A phenylalanine on a β-strand stood out in this site, which ran from a proline-containing loop across two strands to the start of a helix. The target was a MarR family winged helix-turn-helix transcriptional regulator from Priestia, possibly a single domain of it.

Target sequence: MKYKASQKIEYETALLVRLITSLGPRFRNLEWSEYLLLNELQGKDPSSINELSYNLRLTISTTSRQVSMLETKELVQRFPHPENGKIILITTTPKGKALLQEVQTARKEAYADILYEWSKEELKVLAKQLTRLNDDLRNCKKE

Starting minibinder, 63 residues: HIDPDSPEGKERNKQETLRGIGKLIRADEKYLREGEDLSPEARAEAERDYRKWVALYRRVEAL

Predicted structure:
């Protein structure tokens, strides 16, 4: 049965989250939470506070605070939905788009260094299985 | 304290929306003006954003 493998996967993913988060100081231009929020916006721009909160697994209040911090840095802009003022829309500024690209490039280069000794085939398998795991996790908590 | 469905609340929402979109328009103008090294693709994207925000601004202004 697969219980022992599942236990290993659970531990390794928990550790992975900690280790990836610890890379944050290398990318001091953008905090981890800010990076995730800008990435989410890159996927759908503009997005409502509710959509960002749901997709990032954050409370509304936490999401609003992170958006406010990004707004202070002039990386995003909020405005009320023109037809429903109770909905707050968030969009990425040109400065925010440029900074995200810069950080994405820096992170890609860091991963190339970390994974330097991996074979091309190993990388393909890892990418495929991580994508599959993330898809399964997203489907688990979409309500 | 302002009822969002009142005339006062709707006007406040309109003005806040116009202010936010106005900032985006000015940001795109600055980016295009100062971006002598922009690739054609980056310039085209910024120009599309600019037109999108101007169009939205006019639509909200007419409310």
């Amino acid at each position: 049965m697969k219980y022992k493998a599942s236990q290993k996967i659970e531990y390794e993913t928990a550790l992975l989250v900690r280790l990836i988060t610890s890379l944050g100081p290398r990318f001091r231009n953008l905090e981890w939470s800010e990076y995730l929020l800008l990435n989410e916006l890159q996927g759908k721009d503009p997005s409502s506070i509710n959509e960002l909160s749901y997709n990032l697994r954050l409370t509304i209040s936490t999401t609003s605070r992170q958006v406010s911090m990004l707004e202070t840095k002039e990386l995003v802009q909020r405005f009320p939905h023109p037809e429903n003022g109770k909905i707050i829309l968030i969009t990425t500024t040109p400065k925010g788009k440029a900074l995200l690209q810069e950080v994405q490039t820096a992170r890609k280069e860091a991963y190339a260094d970390i994974l330097y000794e991996w074979s091309k085939e190993e990388l393909k398998v890892l990418a495929k299985q991580l994508t599959r795991l993330n898809d399964d996790l997203r489907n688990c908590k979409k309500e | 304290h302002i009822d969002p469905d009142s005339p006062e609340g709707k006007e406040r929402n309109k003005q806040e929306t116009l202010r936010g979109i106005g900032k985006l328009i000015r940001a795109d103008e600055k980016y295009l003006r100062e971006g002598e090294d922009l690739s054609p693709e980056a310039r085209a994207e910024a120009e599309r954003d600019y037109r999108k925000w101007v169009a939205l601004y006019r639509r909200v202004e007419a409310l």

Every structure and binding effect described here was computed, not measured. The starting design had no reliable placement on the target. Each mutant was made from, and compared with, the best binder up to that point, called the template.

L63M, at the binder's C-terminal tip, improved predicted binding. With leucine the complex had been ill-defined, whereas with methionine the binder settled into position and M63 rested against P82 in the target's loop. The unbranched, flexible side chain may have reached the proline ring more easily. This mutant became the template.

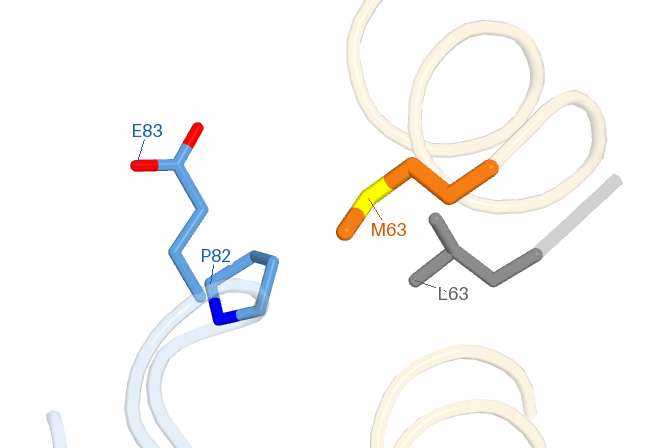
L63M near target P82 and E83, with the old side chain in gray, the new one in orange and target residues in blue. Dashes in these pictures mark polar contacts in a single prediction; the text follows the consensus of the predictions, so the two can differ.

L24F, in helix 1, was strongly disfavored by the calculation. The leucine had lain against Q77, F79 and T91 on the target's strands, and with phenylalanine the binder could no longer be placed reliably. Both side chains are hydrophobic, so the likely problem was fitting a larger, rigid ring between helix and sheet. L24 was kept.

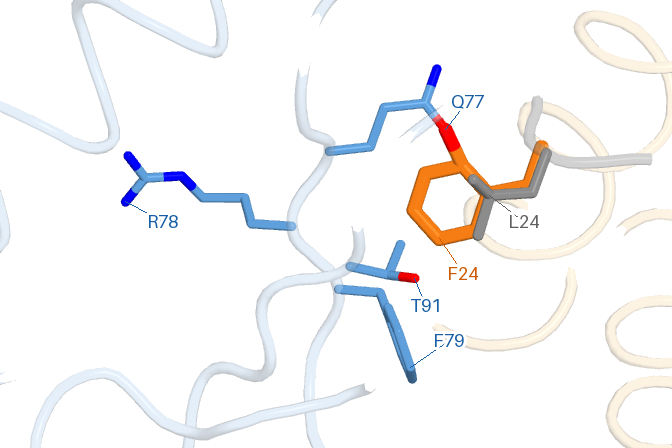
L24F with target Q77, R78, F79 and T91.

With W53Q, in helix 2, the modelled interaction became much weaker. Tryptophan had covered target F79 and T91, while the glutamine mutant had no well-defined binding mode. A smaller, polar amide probably could not replace the broad indole surface against the target's aromatic ring, and the template retained W53.

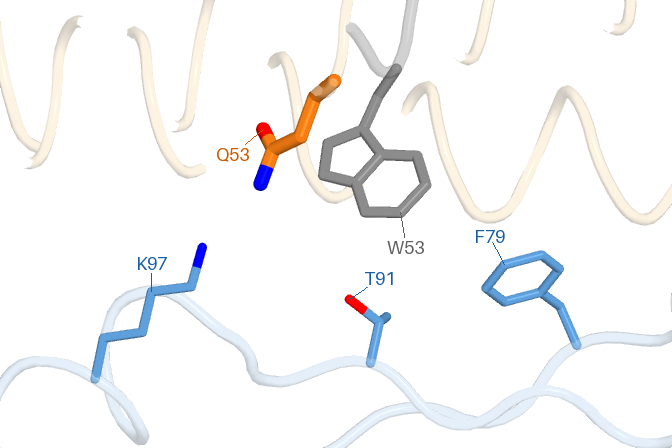
W53Q with target F79, T91 and K97.

E16F, in helix 1, left predicted binding essentially unchanged. Phenylalanine leaned on target P80, as glutamate had. Elsewhere, binder Y31 met target K95, and binder E45 lay against target K97 and formed a salt bridge with it. However, binder T17 lost its hydrogen bond to the target's P80 backbone, and binder K23 and A27 parted from target Q77 and P94, respectively. The gains and losses may have cancelled out, and the mutation was not kept.

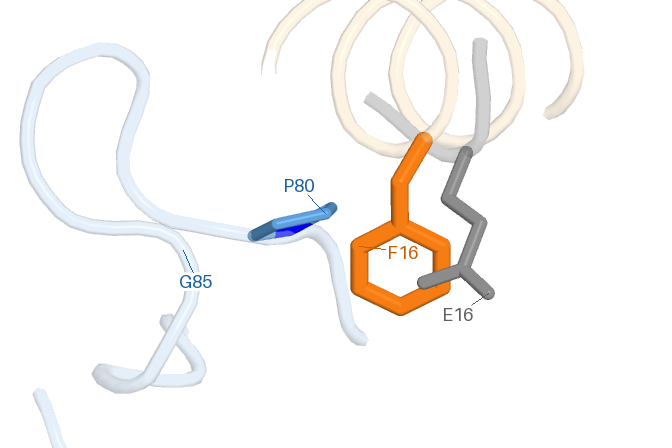
E16F beside target P80 and G85.

M63V, at the C-terminus, reduced predicted binding. Methionine had reached target P82, but valine left the binder's position uncertain. Leucine had also failed to give a clear complex, which suggested that a long, unbranched chain mattered more here than hydrophobicity alone. Methionine stayed.

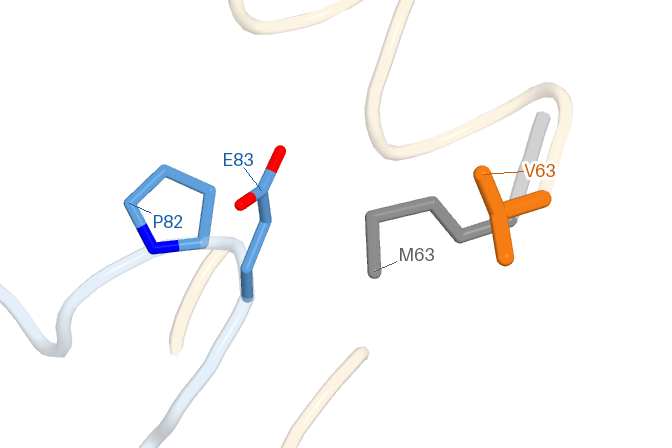
M63V beside target P82 and E83.

The helix 1 mutant G20T was expected to be a weaker binder. Glycine had hydrogen-bonded through its backbone to target Q77, and no dependable arrangement emerged with threonine. A β-branched side chain may have obstructed this close approach of the helix to the strand. The template kept G20.

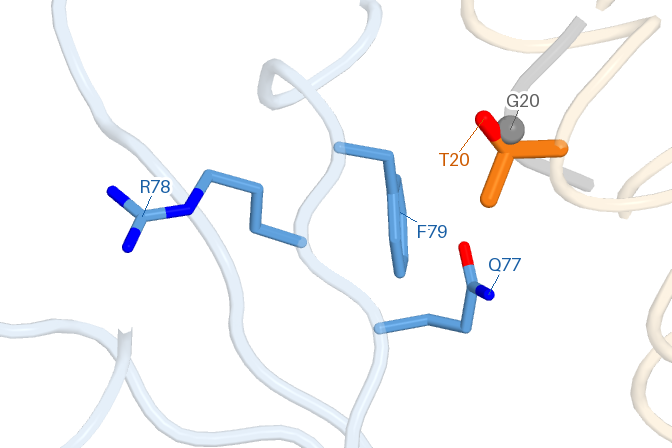
G20T with target Q77, R78 and F79.

A27E, further along helix 1, was disfavored by the calculation. The alanine methyl group had touched P94 at the start of the target's helix, whereas the glutamate mutant had no settled placement. A carboxylate was probably a poor partner for the nonpolar proline ring, which offers nothing to compensate for lost hydration. The mutation was dropped.

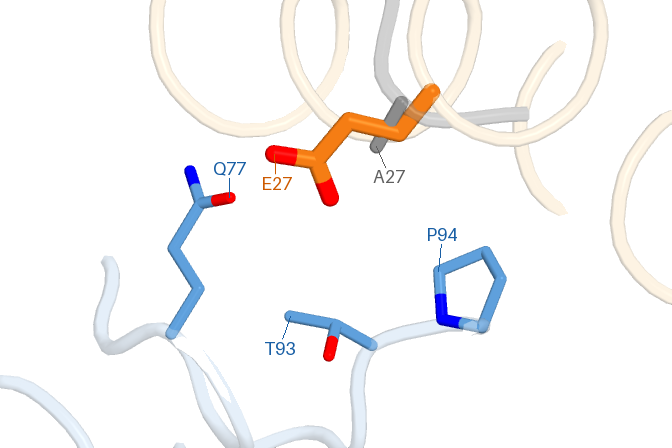
A27E with target Q77, T93 and P94.

A62K, at the end of helix 2, strengthened the modelled interaction. Neither alanine nor lysine made a persistent contact with the target, so the contacts did not explain the gain. A positive charge near a helix's C-terminus can stabilize it, although that remained only a possibility here. K62 joined M63 in the template.

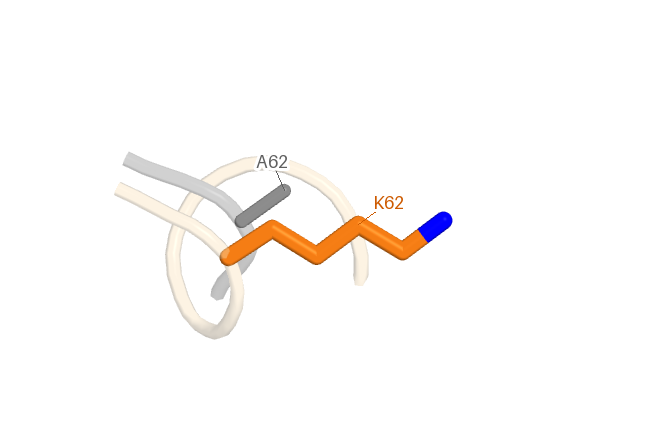
A62K, with no target residue near enough to be drawn.

For A27W, in helix 1, predicted binding fell sharply. The small contact between alanine and target P94 gave way to a complex with no trustworthy geometry. The fused rings of tryptophan may have been too bulky for this edge of the site, and alanine was retained.

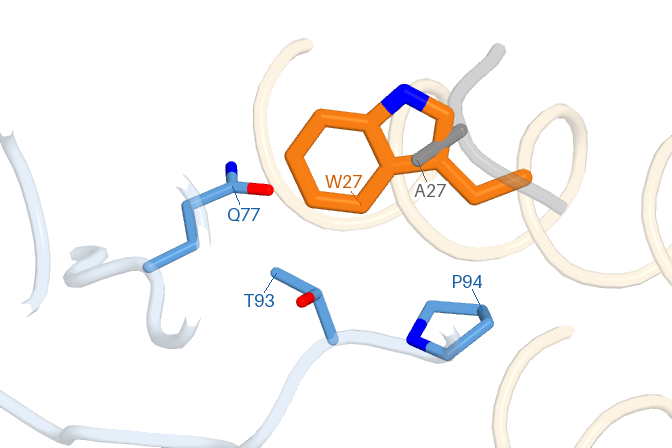
A27W with target Q77, T93 and P94.

E45Q, in helix 2, made little difference to the modelled interaction. Glutamate had only grazed target K97, and glutamine did the same. Since the mutation removed the charge while nearly preserving the shape, that charge seemed to contribute little. The template was left as it was.

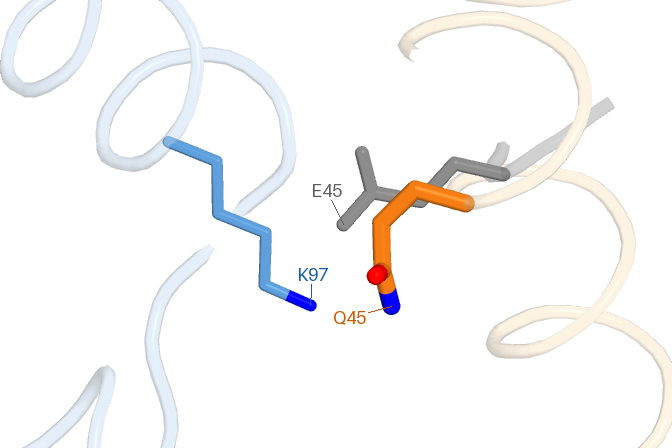
E45Q near target K97.

L56P, within helix 2, was expected to give a far weaker binder. Leucine had made only glancing contact with target F79 and P82, yet with proline the binder lost its defined position altogether. Proline lacks the backbone NH needed for helical hydrogen bonding, so it probably distorted the helix that presented W53 to the target. L56 remained.

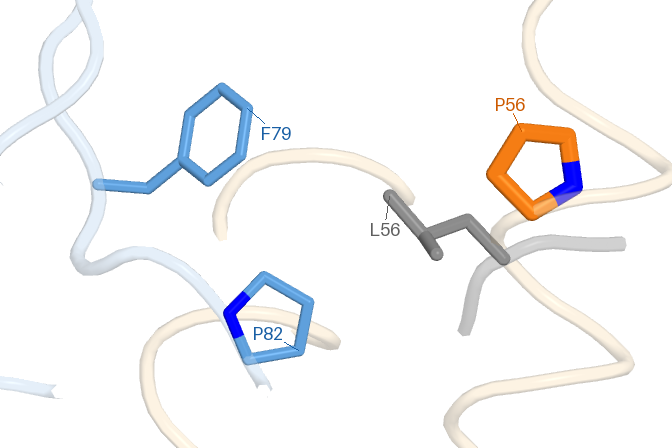
L56P with target F79 and P82.

The helix 1 mutation A27F was neither favored nor disfavored by the calculation. Alanine had touched only target P94, while phenylalanine also reached E74, Q77 and T93. Binder D28, Y31 and E45 gained contacts with target P94, K95 and K97, respectively. In exchange, binder T17 lost its hydrogen bond to the target's P80 backbone, and binder I21 and K23 came away from target F79 and Q77. A single ring apparently fitted where tryptophan had not, but by drawing the binder toward one end of the site at the other's expense. It was not carried forward.

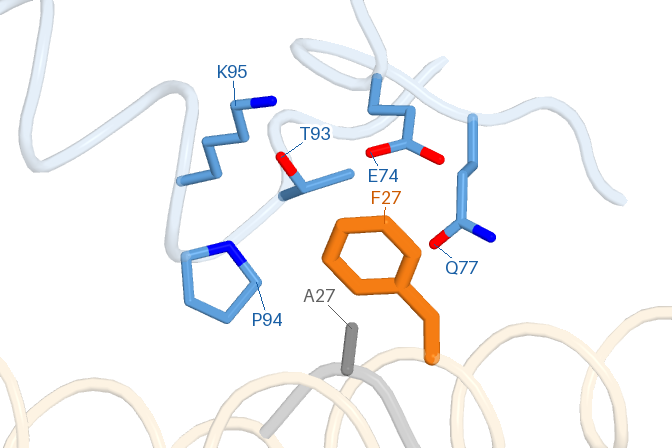
A27F with target E74, Q77, T93, P94 and K95.

With T17S, in helix 1, predicted binding improved. Serine, like threonine, hydrogen-bonded to the backbone of target P80 and sat against P82, so the contacts gave no clear reason for the difference. Losing the methyl group may have eased the fit or suited the helix better. S17 entered the template alongside K62 and M63.

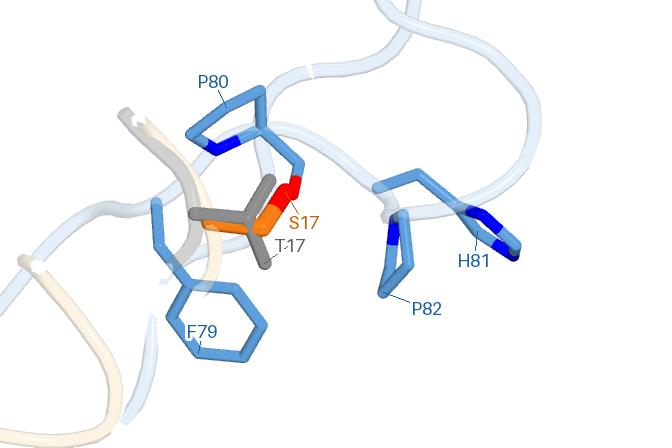
T17S with target F79, P80, H81 and P82.

L24V, in helix 1, weakened the modelled interaction. Where leucine had pressed against target Q77, F79 and T91, valine merely brushed Q77 and T91. Binder K23 and L56 also lost contact with target Q77 and F79, respectively. A new hydrogen bond from binder K52 to the target's D45 backbone and a contact between binder W53 and target P46 did not make up the loss. Valine was probably too short to fill the space over the strands, and leucine stayed.

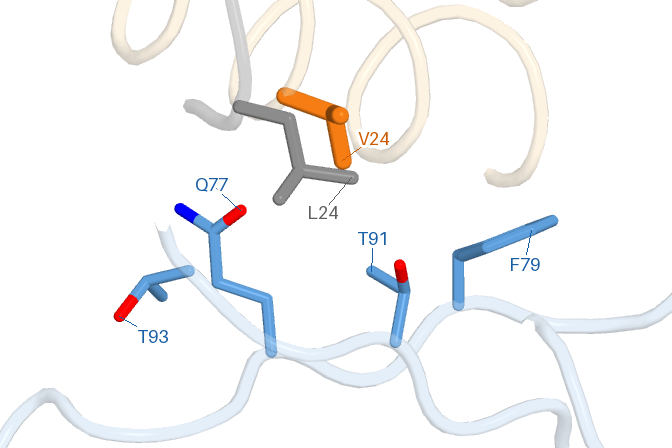
L24V with target Q77, F79, T91 and T93.

D28Y, in helix 1, was favored by the calculation. Aspartate had scarcely reached target P94, whereas tyrosine lay against it and hydrogen-bonded to target K97. Nearby, binder L24 exchanged its contact with target F79 for one with T93. Tyrosine plausibly suited this spot because it offered both an aromatic face for the proline and a polar group for the lysine. Y28 was added to the template.

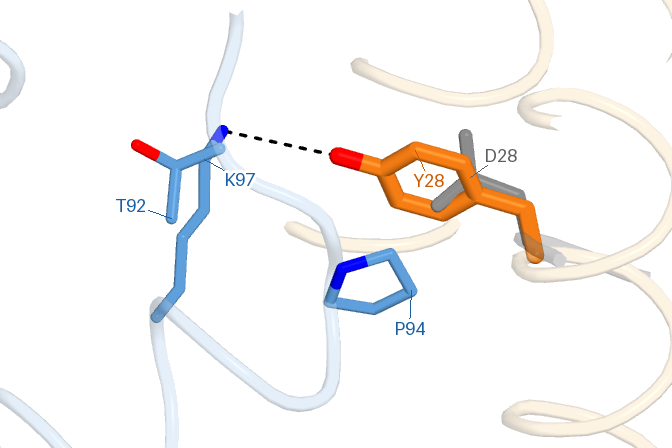
D28Y with target T92, P94 and K97.

L24Y, in helix 1, greatly reduced predicted binding. In this template leucine had fitted against target Q77, T91 and T93, and with tyrosine no convincing complex formed. Together with the phenylalanine and valine mutants, this suggested a space too tight for an aromatic ring and too deep for a shorter chain. The mutation was discarded.

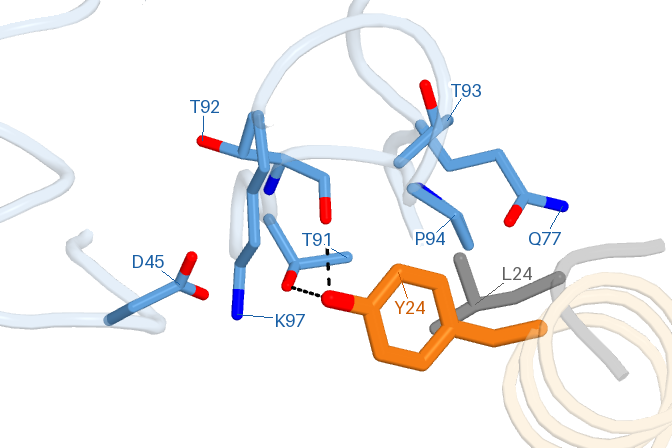
L24Y with nearby target residues, including Q77, T91, T93 and P94.

The best design overall carried T17S, D28Y, A62K and L63M. Its modelled interface was well defined, and it was predicted to bind far better than the starting design.

Final sequence: HIDPDSPEGKERNKQESLRGIGKLIRAYEKYLREGEDLSPEARAEAERDYRKWVALYRRVEKM

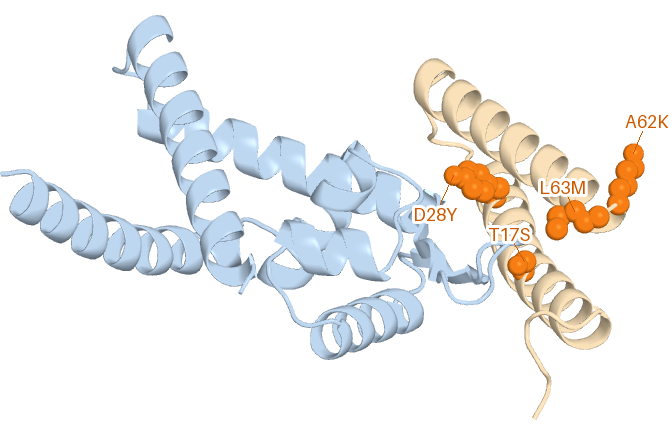
The whole final complex, with the target in pale blue, the binder in pale orange and the side chains that differ from the start as orange spheres.

Taken together, the predictions favored a binder that laid helix 1 across the target's strands and engaged the prolines at both ends. At the loop end, small polar side chains met the target's backbone: binder N13 hydrogen-bonded to H81 and P82, and binder S17 to P80, on which binder E16 also rested. Over the strands, binder I21 met target F79, binder K23 met target Q77, and the calculation preferred glycine at position 20 and the medium-sized aliphatic leucine at 24. At the far end, binder A27, Y28 and Y31 gathered around target P94, with Y28 also bonding to target K97. From helix 2, the large aromatic W53 covered target F79 and T91, and D49 formed a salt bridge with target K97. Binder V60 and the flexible M63 lay against target P82, and lysine was preferred at 62 despite making no lasting contact.

The predictions argued against aromatic rings or the shorter valine at binder position 24, threonine at 20, glutamate or tryptophan at 27, a smaller polar residue at 53, proline within helix 2 and branched side chains at 63. Phenylalanine at 16 or 27 brought no predicted benefit, and in both cases the new contacts came with the loss of others, including the hydrogen bond to the target's P80 backbone.